The target is a RimJ/RimL family protein N-acetyltransferase from Microbacteriaceae.

Target sequence: MAVPFRGRGLLTEAAHAVVEFGFDSAPAGLGLVRIEWHAYAGNVASARVARRVGFHFEGTLRLGAAGRNGREDDWVAGMLVGDREKSPAWSILP

Starting binder sequence: MEFFFADLRRVYEALRSSGLDVLADTDSRDRPVFDFAGGAAIRPELRKDPDGSYTLRMSIEVAD

Structure prediction before any mutation:
């Protein structure tokens, strides 16, 4: 376990590295224009990390994800390669 | 596929060199996962769109 003040920060660093790799030009990265985050609705801990990484919340897809006990609502956020601003407020977070 | 895994190895190496305790692995469906101490994980997935471009999707699982 990381020291308490760094626990979620380390996961945020890792997610940010994946995003940077996705956006970086070939051959260093994948040259993508859009990256998405998904979670079952209600996963606030995951959503907080995604907001900190810089994803912009886009909505809830009703029954958009398969779950073990049937389909579940799917939270979706996105980043675009040109994004430079901090993420706006997320309606599903305080 | 094998191209996507090879490209993610560079991300894994960067994470390890930054001091993160991460393991790059695949799940039971051969999809990539970055596992972290305490049970946290990042699950990237590359989806090919109809115009031939790609979208990277990820889920982020936070440990308690």
């Amino acid at each position: 376990m990381a020291v308490p003040f760094r626990g979620r920060g380390l996961l945020t660093e890792a997610a940010h590295a994946v995003v940077e790799f996705g956006f970086d030009s070939a051959p260093a990265g994948l040259g993508l224009v859009r990256i998405e985050w998904h979670a079952y609705a209600g996963n606030v801990a995951s959503a907080r990390v995604a907001r900190r990484v810089g994803f912009h919340f886009e909505g809830t897809l009703r029954l958009g994800a398969a779950g073990r006990n049937g389909r579940e609502d799917d939270w979706v956020a996105g980043m675009l390669v040109g994004d430079r601003e901090k993420s706006p407020a997320w309606s599903i977070l305080p | 596929m094998e191209f996507f895994f090879a490209d993610l190895r560079r991300v894994y190496e960067a994470l390890r060199s930054s001091g993160l305790d991460v393991l790059a692995d695949t799940d039971s469906r051969d999809r990539p996962v970055f596992d972290f101490a305490g049970g946290a994980a990042i699950r990237p997935e590359l989806r090919k769109d109809p115009d031939g471009s790609y979208t990277l999707r990820m889920s982020i699982e936070v440990a308690d």

All structures and effects on binding described here are computed predictions, not measurements.

## Mutant 1

Changing leucine 8 to glutamine and isoleucine 60 to methionine makes no appreciable difference to predicted binding. In the binder's helix, Gln8 gives up contact with target Phe21. On its fourth strand, Met60 keeps target Leu11, Trp37 and Val49 and adds Ala50. The starting design remains the incumbent.

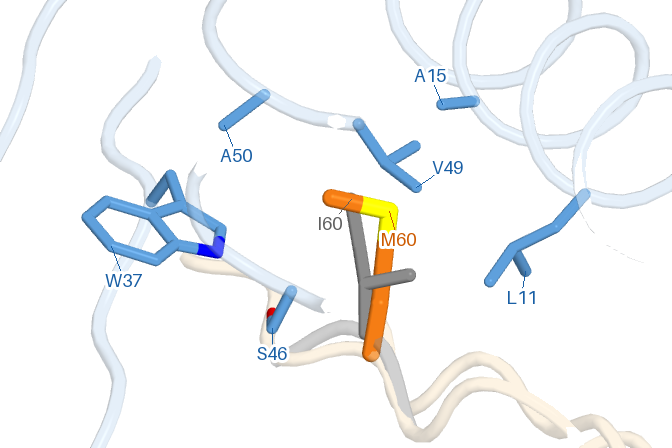
Isoleucine 60 to methionine near target Leu11, Trp37, Val49 and Ala50, with the old side chain gray, the new one orange and target residues blue. Dashes in these pictures mark polar contacts in a single prediction; a bond that most other predictions lack is treated as absent in the text.

## Mutant 2

The variant with arginine 10 to phenylalanine and leucine 20 to valine keeps its predicted affinity. Binder Phe10 trades hydrogen bonds to the backbone of target Pro27 and Ala28 for packing against Phe21. The shorter Val20 loses target Ala14 and only grazes Leu10. Neither mutation is retained.

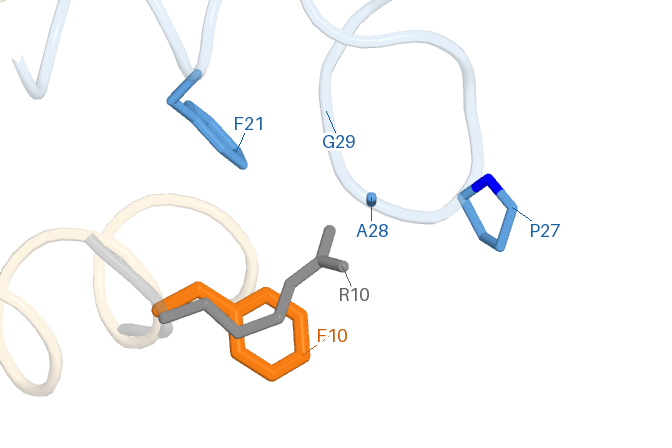
Arginine 10 to phenylalanine, with target Phe21, Pro27, Ala28 and Gly29.

## Mutant 3

Introduced together, leucine 8 to phenylalanine and arginine 47 to leucine leave modelled affinity about the same. Binder Phe8 meets target Phe21 as leucine did. Leu47 cannot form the salt bridge to target Glu36, which therefore seems dispensable. The incumbent stands.

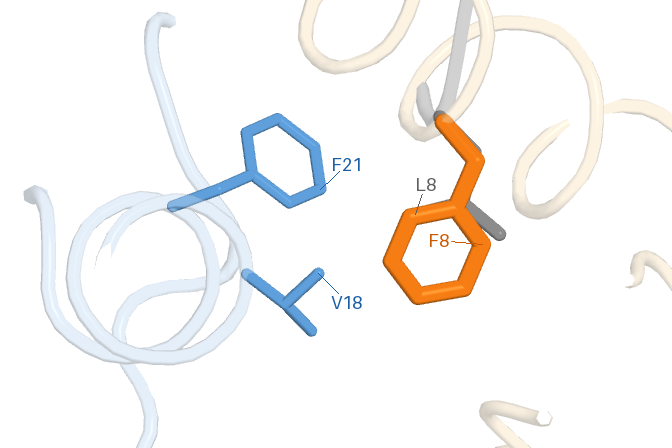
Leucine 8 to phenylalanine, with target Val18 and Phe21.

## Mutant 4

With alanine 40 to serine and isoleucine 60 to leucine, the binder is predicted to bind more tightly. Ser40 still touches target Leu11. Leu60 exchanges Leu11 for target Ala15 and Ala50 while keeping Trp37 and Val49. Leucine may fit this hydrophobic pocket better, although neither mutation is tested alone. This mutant becomes the incumbent.

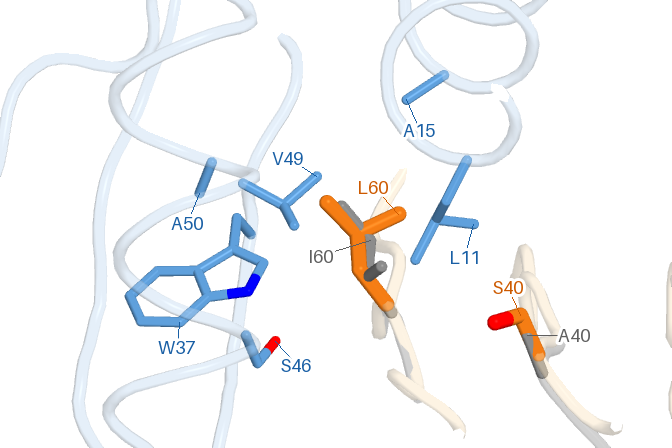
Isoleucine 60 to leucine and alanine 40 to serine, with target Leu11, Ala15, Trp37, Val49 and Ala50.

## Mutant 5

Changing alanine 37 to threonine and isoleucine 42 to leucine has little effect on predicted binding. Binder loop residue 37 hardly reaches target Leu10 in either form. On the third strand, Leu42 keeps target Ala14 and Ala15 and swaps Leu11 for Val18, preserving aliphatic packing. Neither mutation is kept.

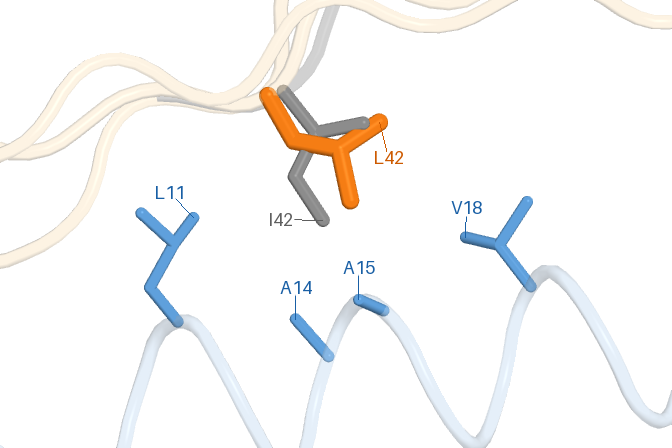
Isoleucine 42 to leucine, with target Leu11, Ala14, Ala15 and Val18.

## Mutant 6

The variant with aspartate 7 to glutamate, isoleucine 42 to alanine and arginine 47 to lysine loses predicted affinity. Binder Glu7 moves from target Leu30 to Phe21, Lys47 loses the bridge to Glu36, and Ala42 only brushes Leu11. Because that bridge was lost harmlessly before, the missing bulk at 42 is the likelier cause. The incumbent stays.

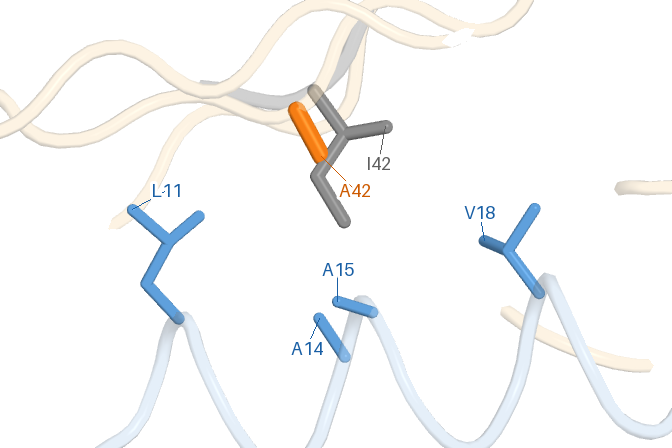
Isoleucine 42 to alanine, with target Leu11, Ala14, Ala15 and Val18.

## Mutant 7

Together, aspartate 7 to methionine and valine 62 to proline give an essentially unchanged computed affinity. Binder Met7 rests on target Leu30, as aspartate did. Pro62, in the terminal loop, adds target Leu11 and Ser46 to Ala45 without evident benefit. Neither is carried forward.

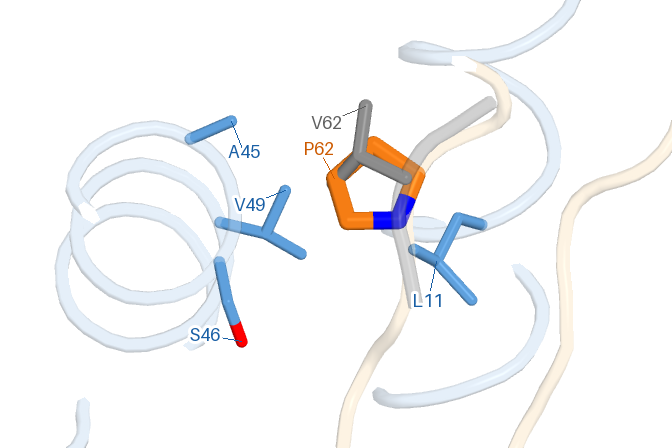
Valine 62 to proline, with target Leu11, Ala45 and Ser46.

## Mutant 8

With leucine 20 to phenylalanine and leucine 60 to arginine, the binder is predicted to bind far less tightly. Phe20 extends from target Leu10 to Glu13 and Ala14, while Arg60 loses Ala15, Trp37, Val49, Ala50 and the backbone hydrogen bond to Ser46. A charge probably suits this pocket poorly, though Phe20 may contribute. The mutant is discarded.

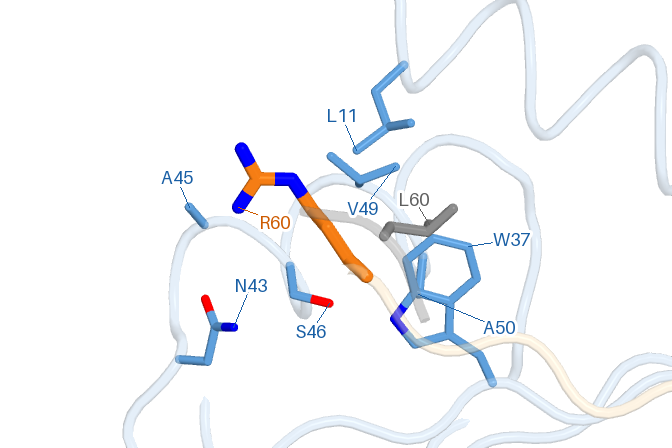
Leucine 60 to arginine, with target Leu11, Trp37, Ser46, Val49 and Ala50.

## Mutant 9

Changing valine 11 to alanine and isoleucine 42 to phenylalanine makes predicted binding much worse. Binder Ala11 keeps target Phe21 but loses Val18. Phe42 reaches Val18 but abandons Leu11, Ala14 and Ala15. One side chain may be too small and the other too bulky for this target helix. The incumbent is unchanged.

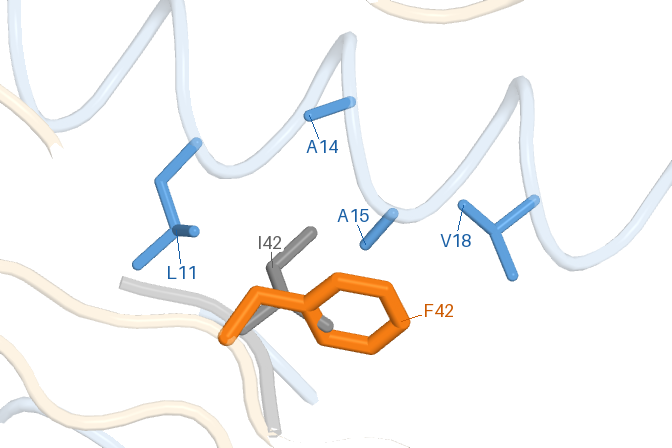
Isoleucine 42 to phenylalanine, with target Leu11, Ala14, Ala15 and Val18.

## Mutant 10

The variant with leucine 8 to isoleucine, valine 11 to methionine and phenylalanine 36 to valine gains predicted affinity. Binder residue 8 has no stable contact before or after, and Met11 keeps target Val18 and Phe21. On the second strand, Val36 keeps target Leu10 and Leu11 but releases Ala14. Nearby packing shifts, but the contacts do not clearly explain the gain. All three mutations enter the incumbent.

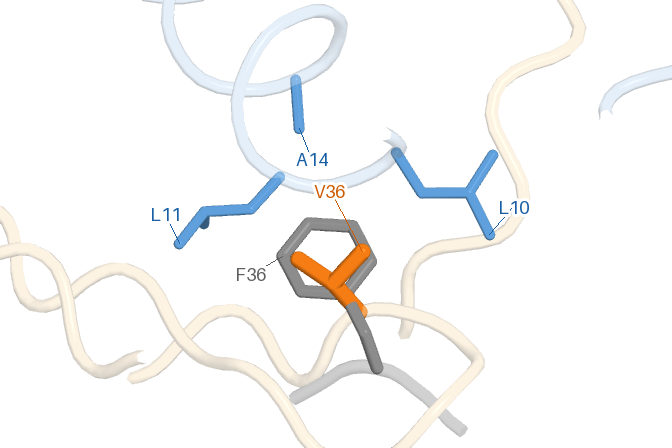
Phenylalanine 36 to valine, with target Leu10, Leu11 and Ala14.

## Mutant 11

Introduced into the binder, methionine 11 to phenylalanine and isoleucine 42 to lysine severely compromise predicted affinity. No reliable bound arrangement emerges, so new contacts cannot be assigned. A rigid ring beside target Val18 and Phe21, or a charge beside Leu11, Ala14 and Ala15, could be responsible. Both mutations are dropped.

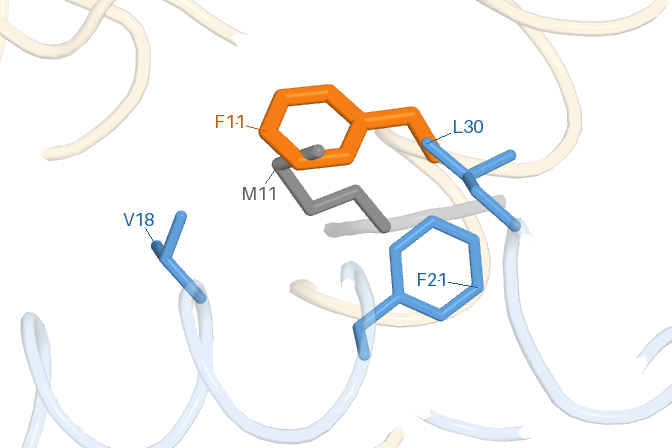
Methionine 11 to phenylalanine, with target Val18, Phe21 and Leu30.

## Mutant 12

With serine 18 to lysine and glycine 38 to aspartate, the binder appears in the model to bind more tightly. Neither original residue held a lasting contact. Lys18, in the binder's helix, now lies against target Ala17 and forms a salt bridge with Glu20, while loop residue Asp38 meets target Leu10. Either could account for the gain by extending the interface. This mutant becomes the incumbent.

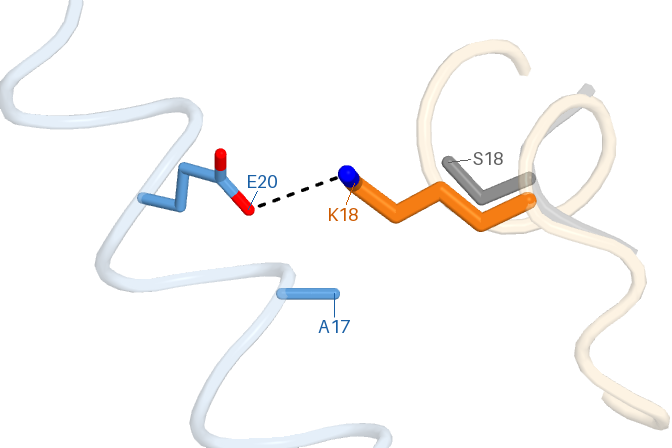
Serine 18 to lysine, with target Ala17 and Glu20.

## Mutant 13

Changing glutamate 2 to serine and methionine 58 to leucine leaves predicted binding much as it was. Binder residue 2 stays clear of the target. Leu58 keeps target Val18, trades Phe55 for Ile35, and preserves the backbone hydrogen bonds to Glu36 and His38 that pair the two strands. The incumbent stands.

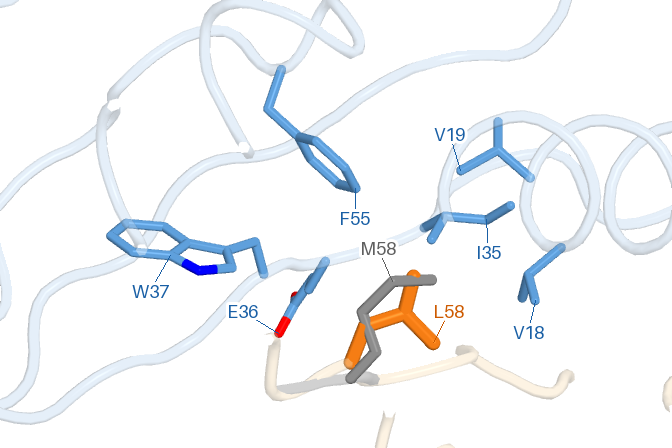
Methionine 58 to leucine, with target Val18, Ile35, Glu36 and Phe55.

## Mutant 14

The variant with arginine 10 to phenylalanine, methionine 11 to alanine and alanine 41 to leucine loses a great deal of predicted affinity. Binder Phe10 gives up target Phe21 and hydrogen bonds to the Pro27 and Gly29 backbone. Ala11 again loses Val18, and residue 41 still only skims Leu11. Since Phe10 was tolerated earlier, Ala11 is the stronger suspect. None is kept.

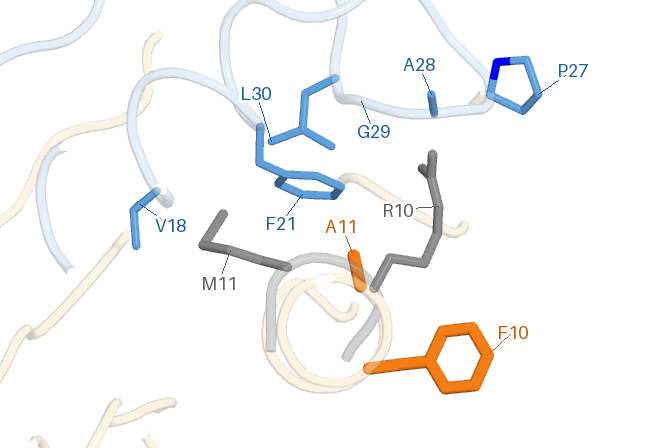
Arginine 10 to phenylalanine and methionine 11 to alanine, with target Val18, Phe21, Pro27 and Gly29.

## Mutant 15

Together, leucine 20 to phenylalanine and serine 59 to arginine lower modelled affinity. Binder Phe20 spreads from target Glu13 onto Ala14 and Ala17, while Lys18 loses Ala17, which suggests crowding. Arg59 packs against target His38, which serine scarcely reached, and forms a salt bridge with Asp74. The incumbent is retained.

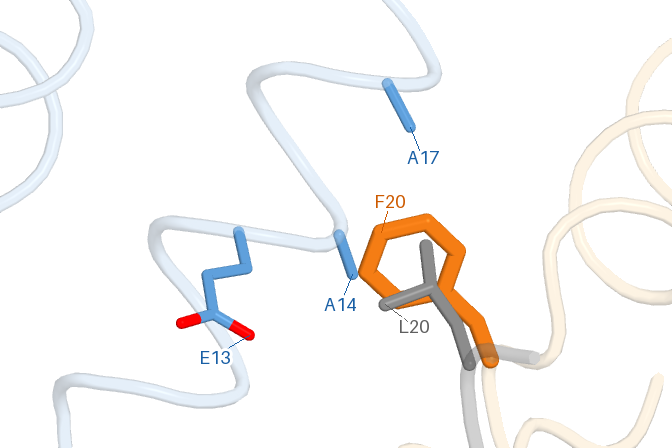
Leucine 20 to phenylalanine, with target Glu13, Ala14 and Ala17.

## Mutant 16

With methionine 58 to leucine and serine 59 to arginine, the binder is predicted to bind about as tightly. Leu58 again trades target Phe55 for Ile35, and Arg59 again engages His38 and Asp74. Arg59 thus looks neutral, implicating Phe20 in the previous loss. Neither mutation is adopted.

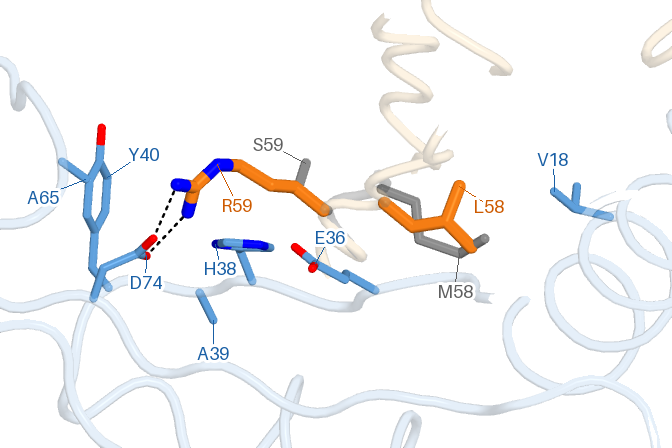
Methionine 58 to leucine and serine 59 to arginine, with target Val18, Glu36, His38 and Asp74.

## Final design

Mutant 12 is the best design, with a confidently modelled interface and far better predicted binding than the start. It carries Ile8, Met11, Lys18, Val36, Asp38, Ser40 and Leu60.

Final binder sequence: MEFFFADIRRMYEALRSKGLDVLADTDSRDRPVFDVADGSAIRPELRKDPDGSYTLRMSLEVAD

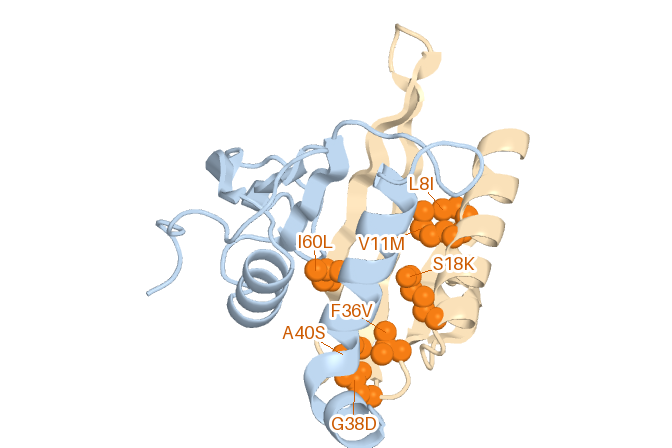
The final complex, with the target pale blue, the binder pale orange and side chains that differ from the start as orange spheres.

## What the target favors

The predictions favor a binder that pairs a strand with target Glu36 and His38, through the backbone of binder residues 56 and 58, and covers the adjacent hydrophobic helix with medium-sized aliphatic side chains. Binder position 11 suits methionine or valine against target Val18 and Phe21, and position 42 suits isoleucine or leucine against Ala14 and Ala15. Position 58 accepts methionine or leucine. Position 60 suits leucine beside target Trp37, Val49 and Ala50, with isoleucine or methionine also tolerated.

At the edge, the predictions favor binder Lys18, paired with target Glu20, together with Asp38. Extra contacts do not always help, and salt bridges from binder positions 47 and 59 appear optional.

The residues to avoid in the binder, each inferred from combined mutations, are alanine or phenylalanine at 11 and 42, charged side chains at 42 and 60, and phenylalanine at 20.